Target, a Rap1a immunity protein domain-containing protein from Rhodovastum atsumiense: MRRLILSAGVLAAALTGAAQAALTPDTFQIRTAGDLVSLCAPSTSDPNAVAAVHMCQGFLVGAYTVLKTDQEANPRLRLFCTPEPPPSRNDAIAAFITWVNADPSRAALPPVDGVVGYLHQAYPCPVQSSAQTRRK

Starting binder, a nanobody (VHH): QVKLQESGGGLVQPGESLTLSCAVSVRFFRFFNYGWYRQAPGKQREMVASISFSGSTNYLDSVKGRFTVSRDNTKNTVKLQMNSLKPEDTAIYYCNARYENDEGTVDYWGQGTQVTVSS

The two are predicted to dock like this:
């Protein structure tokens, strides 16, 4: 007769992907996409949470505006094709956070490379080939 | 402005190895596709190895298993590890950077580096 071994309950805490790093003055230097995500999704109890969220939103609006302007000037080097209408700012930020957290190597990217990496994957531009310009 | 600079070519004996390196100066290095091409005297330039922005690789059949292309998105370099070199690998090797979208294709080329495998 096999003994029923009651495995001592391993309470495996579900690891979400959301990291809540403590905010420091260095985080506000935004040296990496990881720093940027920490500013975008701070702990609500952090005394700098409001400043962090405003810094995140200002950074993303500024970066996106410059990237869009550059793409309009150089269409052949366009890296992303945002839909019309675009997603809400809050939805875009949430998706960016999720994208960075899905792969630890993304957190080490320069912050604008992280933003472009997300936009490139989420909103790819079609490749200009004869097959792409045709529809049945 | 985009610049590609190859290095690492030279003269080697059959069966030896070389590593070619391509230093790439472009703002969003990681979104380009890169390739190594070669041209022997009197022949057309041919693709030897390619690596996409997502890391997918492709190789000329005659170099599969001997050559490995890689990219370092931190150092903005593309490398070609060439093992078990043969006299028929003798050529000028060129680094290429390519980007494609709905507006067309852009290509950038390096100056080339000579690889010579003595017989």
């Amino acid at each position: 007769m096999r003994r029923l071994i009651l495995s001592a309950g391993v309470l495996a805490a579900a690891l979400t992907g959301a990291a809540q790093a403590a905010l420091t003055p260095d985080t506000f230097q935004i040296r990496t996409a990881g720093d940027l995500v920490s500013l975008c999704a701070p702990s609500t109890s952090d005394p700098n949470a409001v400043a962090a969220v405003h810094m995140c939103q200002g950074f993303l609006v500024g970066a996106y505006t410059v990237l869009k302007t550059d793409q309009e000037a150089n269409p052949r080097l366009r890296l992303f094709c945002t839909p019309e209408p675009p997603p809400s700012r809050n939805d875009a930020i949430a998706a960016f956070i999720t994208w960075v957290n899905a792969d630890p190597s993304r957190a080490a990217l320069p912050p604008v490379d992280g933003v472009v990496g997300y936009l490139h994957q989420a909103y790819p531009c079609p490749v200009q080939s004869s097959a792409q310009t045709r529809r049945k | 402005q985009v610049k590609l600079q190859e290095s690492g070519g030279g003269l080697v004996q059959p069966g030896e190895s070389l590593t070619l390196s391509c230093a790439v100066s472009v703002r969003f290095f990681r979104f380009f596709n890169y390739g190594w091409y070669r041209q022997a005297p009197g022949k057309q330039r041919e693709m030897v190895a390619s690596i996409s922005f997502s890391g997918s690789t492709n190789y000329l059949d005659s170099v599969k298993g001997r050559f490995t292309v890689s990219r370092d998105n931190t150092k903005n370099t593309v490398k070609l590890q060439m093992n078990s070199l043969k006299p028929e690998d003798t050529a000028i090797y060129y680094c290429n950077a390519r980007y494609e979208n709905d507006e067309g294709t852009v290509d950038y080329w390096g100056q080339g580096t000579q690889v010579t495998v003595s017989s």

The site combined a largely nonpolar helical surface of the target (L67, V112, D113, V116, G117, H120) with loops around P75–L79, L109 and P126–Q128. The binder's CDR1 lay against the helices and L77/L79, while CDR3 ran along the loops. Numbering is sequential along each chain rather than by an antibody scheme. All structures and binding effects described here were computed, not measured.

Against the target, E103V made for a binder of about the same predicted strength. Valine gave up this CDR3 position's salt bridge with target R78 but still packed against P75 and R76. The charge therefore seemed dispensable, perhaps because binder D102 also paired with R78. The starting sequence remained the working design.

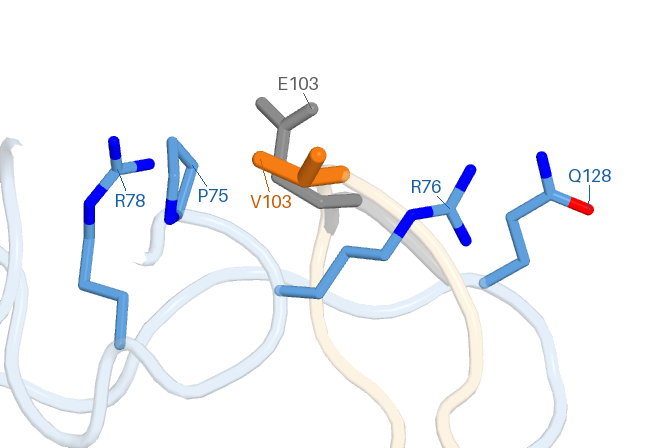
E103V near target P75, R76, R78 and Q128, with the old side chain gray, the new one orange and target residues blue. Each close-up shows one of several predicted models, with close polar atoms joined by dashes; some don't hold up in repeat predictions, and the text doesn't count them.

With F28T, F53D and D102Y in place, the target was predicted to be engaged far worse than by the working design, and no reliable complex emerged. Binder F28 had contacted target L67, L79, V112, D113 and V116, F53 in CDR2 had rested on H120, and D102 had paired with R78. Losing either aromatic packing or the salt bridge could have been costly, but the effects were not separable.

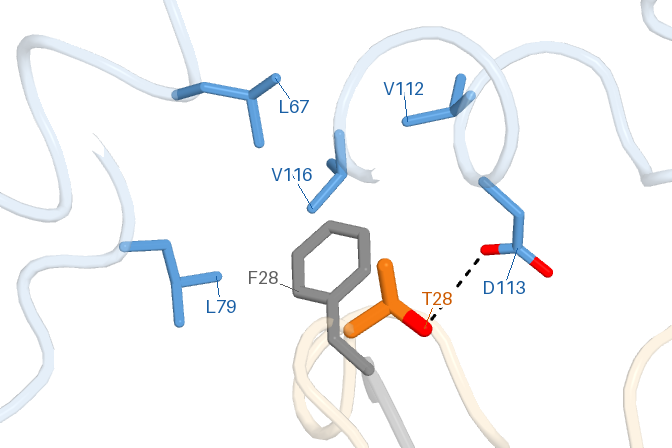
F28T with target L67, L79, V112, D113 and V116.

Predicted binding by the R30P variant trailed that of the working design. The CDR1 arginine had lain against target L109, whereas proline made no lasting contact. Its short ring probably lacked the reach, and may also have constrained the loop.

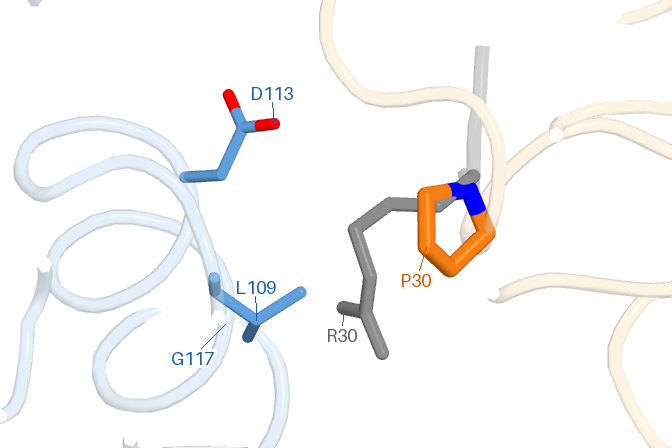
R30P with target L109, D113 and G117.

The binder carrying F31Y, F53H, E103V and V106Y outperformed the working design in modelled binding and replaced it. In CDR1, Y31 kept its packing against target L79, V116 and H120 and added a hydrogen bond to the G117 backbone, which phenylalanine's side chain cannot make. H53 lost steady contact with the target. In CDR3, V103 touched target P75, Y106 kept R76 but not L77, and the backbones of D102 and V103 bonded to target Q128. E103V alone had been neutral, and no single substitution could be credited.

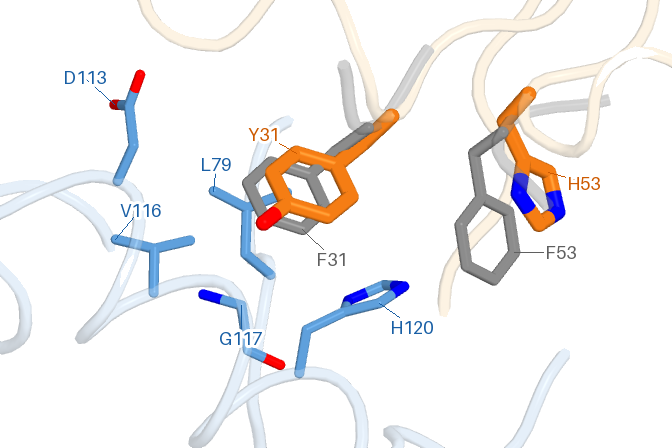
F31Y and F53H with target L79, D113, V116, G117 and H120.

The substitutions R30M, N101E and V103Q made for a far worse predicted binder, with no dependable placement on the target. Binder R30 had only grazed the target in the working design and V103 had packed on P75, while N101 had hydrogen-bonded to the backbone of target P75, R76 and R78. Glutamate is longer and has no side-chain donor, making N101E a plausible but unisolated cause.

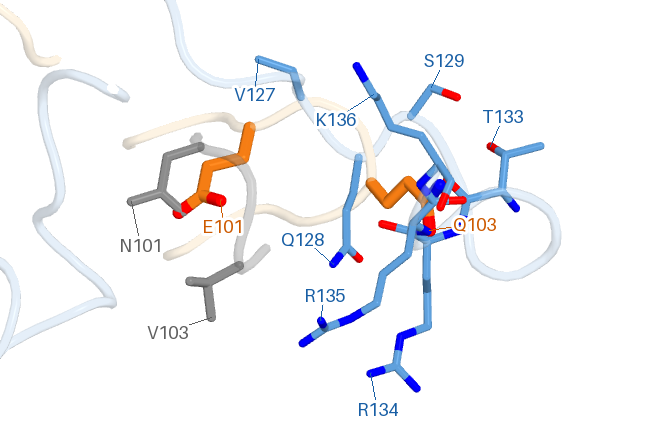
N101E and V103Q, laid onto the earlier design's pose, with target V127, Q128, S129, T133, R134, R135 and K136.

With T105I in place, modelled engagement of the target was worse than by the working design. This CDR3 threonine had no persistent target contact, and isoleucine only brushed target K136. The contacts did not explain the decline.

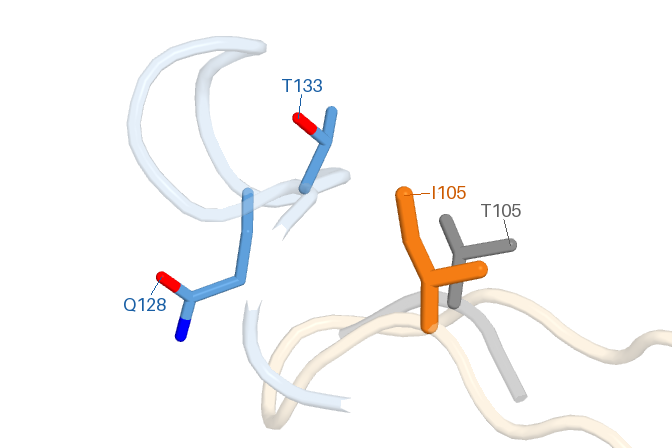
T105I with target Q128 and T133.

Computed binding by the Y31F, V103E and G104Y variant fell far behind that of the working design, and no convincing pose was found. The first two substitutions restored starting residues, removing the hydroxyl at 31 and returning a charge beside target P75. The third put a large ring where glycine had just reached target Q128. As the only new residue, Y104 may have crowded or stiffened CDR3, though it was not tested alone.

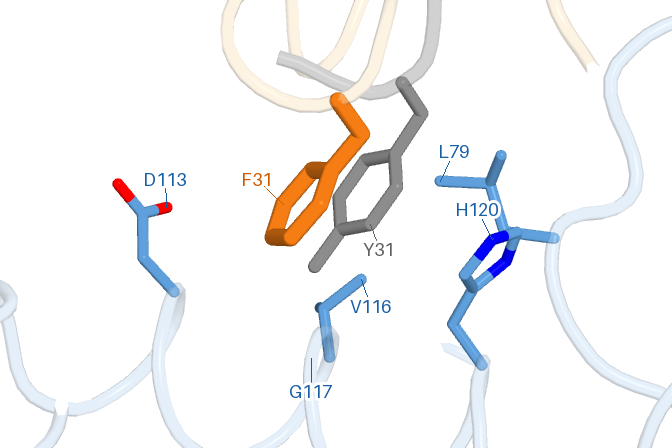
Y31F with target L79, D113, V116, G117 and H120.

The binder carrying F32Y, Y99F and D107H far outperformed the working design in predicted binding and took its place. In CDR1, Y32 kept target L77, added packing on L79 and hydrogen-bonded to the L77 backbone. In CDR3, F99 retained L77 but relinquished L79 and R78, including a bond to the R78 backbone, while H107 lightly met the target's C-terminal tail. Binder R30 and Y31 also gained a salt bridge and a hydrogen bond, respectively, with target D113. Moving a hydroxyl from 99 to 32 may have seated CDR1 better, but the individual contributions were unresolved.

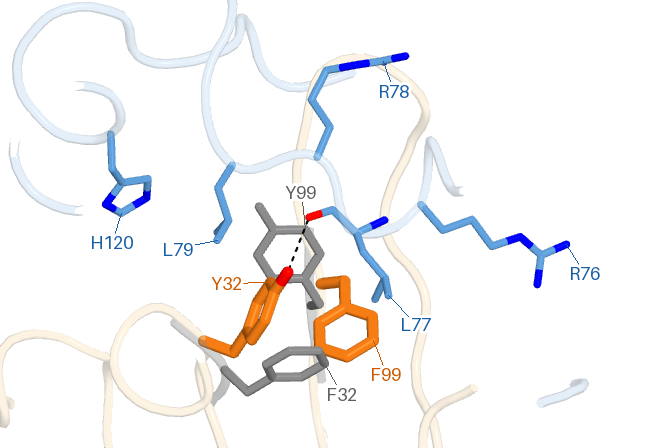
Y99F and F32Y with target R76, L77, R78, L79 and H120.

Against the target, N101K made for a far worse binder in the predictions. Lysine packed on target R76 and R78 and kept the bond to the R78 backbone, but those to P75 and R76 disappeared. Binder D102 and V103 also lost contact with target C125 and P75, respectively. A short, neutral amide apparently fitted this loop much better than a long cation placed between arginines.

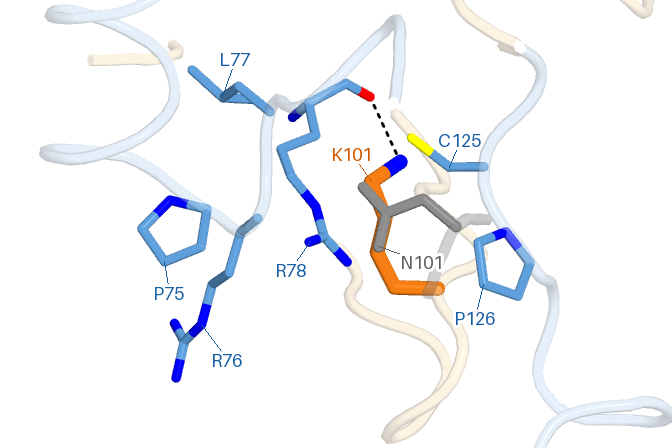
N101K with target P75, R76, L77, R78, C125 and P126.

With N101D, V103L and H107R in place, the target was expected to be engaged far worse than by the working design. D101 made only glancing contacts, L103 left target P75, and R107 had no stable partner. Aspartate matches asparagine in size but cannot donate side-chain hydrogen bonds to backbone carbonyls. This was consistent with a need for the amide at 101, although the other substitutions may have contributed.

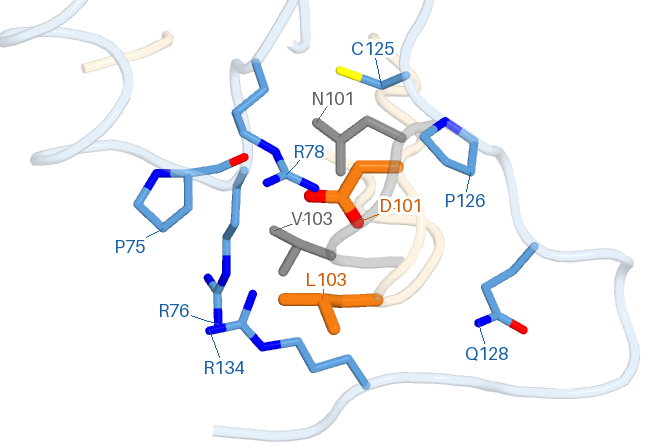
N101D and V103L with target P75, R76, R78, C125, P126, Q128 and R134.

Modelled binding by the variant with F99Y, G104L, T105A and Y108F, all in CDR3, lagged far behind that of the working design. Y99 moved from target L77 to R78 and L79, bonding to the L79 backbone, and F108 shifted from target K136 to R76 and L77. L104 and A105 merely skimmed the tail. Binder N101 lost its bonds to target P75 and R76, suggesting a rearranged loop for which the new contacts did not compensate.

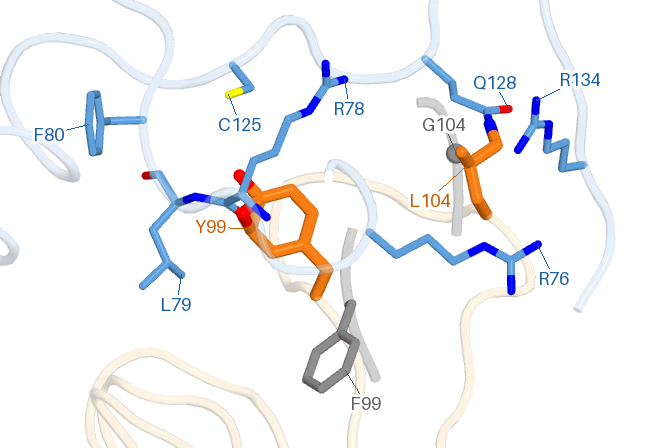
F99Y and G104L with target R76, R78, L79, F80, C125, Q128 and R134.

The binder carrying F99V outperformed the working design in computed binding and was carried forward. Valine preserved the contact with target L77, while binder N101, D102 and Y108 gained packing on target C125, C81 and L77, respectively. A compact hydrophobic side chain seemed sufficient here, and removing the ring may have let CDR3 settle closer.

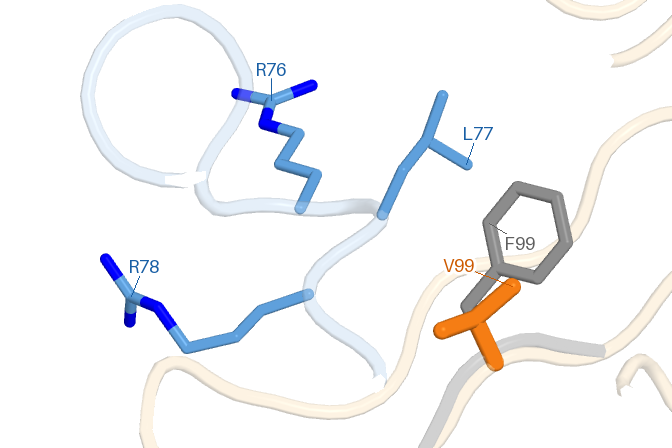
F99V with target R76, L77 and R78.

Together, Y32F, V103A and Y106H made for an essentially unchanged predicted binder, and the working design was kept. F32 still packed on target L77 and L79 without the hydrogen bond, A103 still met P75, and H106 still met R76. The hydroxyl at 32 was thus not essential in this setting, which cautioned against crediting it for the earlier gain.

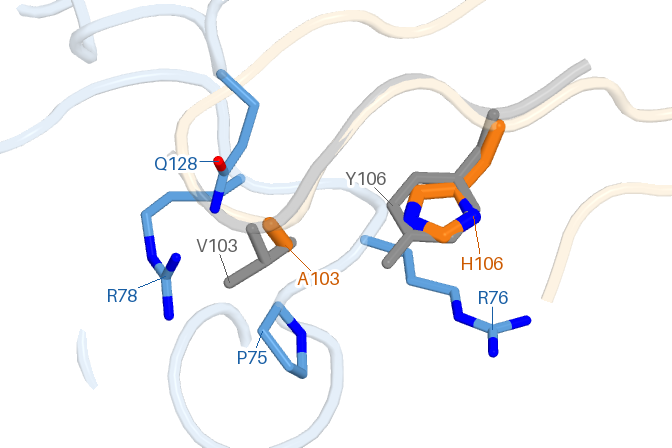
V103A and Y106H with target P75, R76, R78 and Q128.

With R30L, Y32S, D102S and Y106I in place, predicted engagement was far worse than by the working design, and the binder could not be placed with confidence. The substitutions removed the charges that had paired with target D113 and R78, along with the rings that had covered L77, L79 and R76. Any of these losses could have mattered.

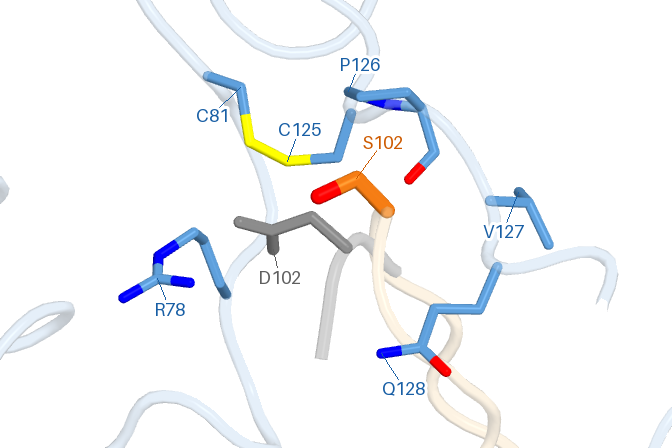
D102S, laid onto the earlier design's pose, with target R78, C81, C125, P126, V127 and Q128.

Predicted binding by the Y31H variant resembled that of the working design, which was retained. Histidine kept the packing on target L79, D113 and V116 and the bond to the D113 backbone, but no longer touched G117. It added another hydrogen bond to D113, while binder R30 lost its salt bridge there. The two polar interactions may have offset each other.

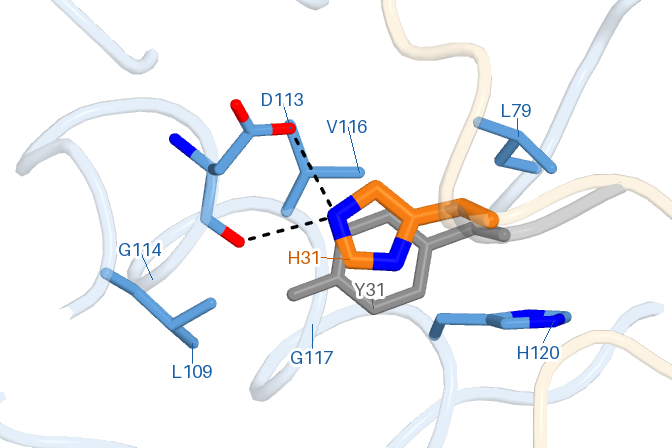
Y31H with target L79, L109, D113, G114, V116, G117 and H120.

The binder carrying V26L, F28L and Y32R, all in CDR1, underperformed the working design in modelled binding. L26 packed more firmly on target L77, and R32 reproduced the tyrosine's contacts. L28, however, kept only target L79 and V116, losing L67, V112 and D113, and CDR3 lost packing on target C81 and C125. Poorer filling of the helical patch was a plausible cause, though not an isolated one.

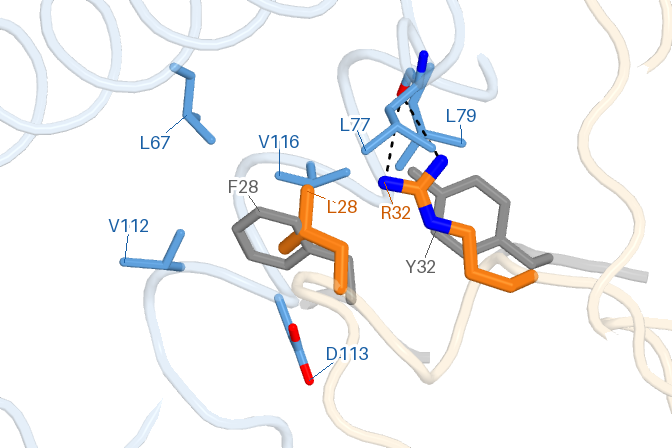
F28L and Y32R with target L67, L77, L79, V112, D113 and V116.

The best design overall was the F99V variant, predicted to bind far better than the starting sequence. Relative to the start, it carried F31Y, F32Y, F53H, Y99V, E103V, V106Y and D107H.

Final binder: QVKLQESGGGLVQPGESLTLSCAVSVRFFRYYNYGWYRQAPGKQREMVASISHSGSTNYLDSVKGRFTVSRDNTKNTVKLQMNSLKPEDTAIYYCNARVENDVGTYHYWGQGTQVTVSS

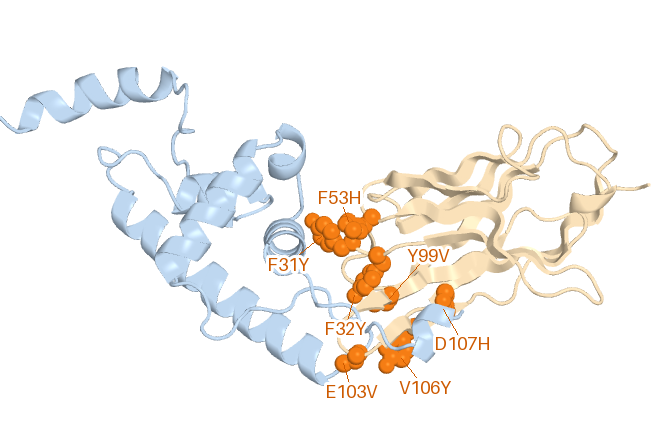
The whole final complex, with the target pale blue, the binder pale orange and side chains differing from the start as orange spheres.

The predictions favored an aromatic CDR1 over the target's nonpolar surface. This meant phenylalanine at binder position 28 against target L67, L79, V112 and V116, tyrosine or histidine at 31 beside D113, and tyrosine or phenylalanine at 32 over L77 and L79. Arginine at binder position 30 reached target L109 and D113. In CDR3, they favored compact valine at 99 against target L77, asparagine at 101 to bond with the P75–R78 backbone, and aspartate at 102 to pair with R78. Binder positions 103 and 106 were more tolerant, accepting valine or alanine and tyrosine or histidine, respectively.

The clearest substitutions to avoid in the binder were lysine at 101, proline at 30 and isoleucine at 105, each of which weakened predicted binding alone. Acidic residues at 101, bulky residues in place of G104, and replacements of F28 or D102 also appeared unfavorable, but were seen only in combination with other changes.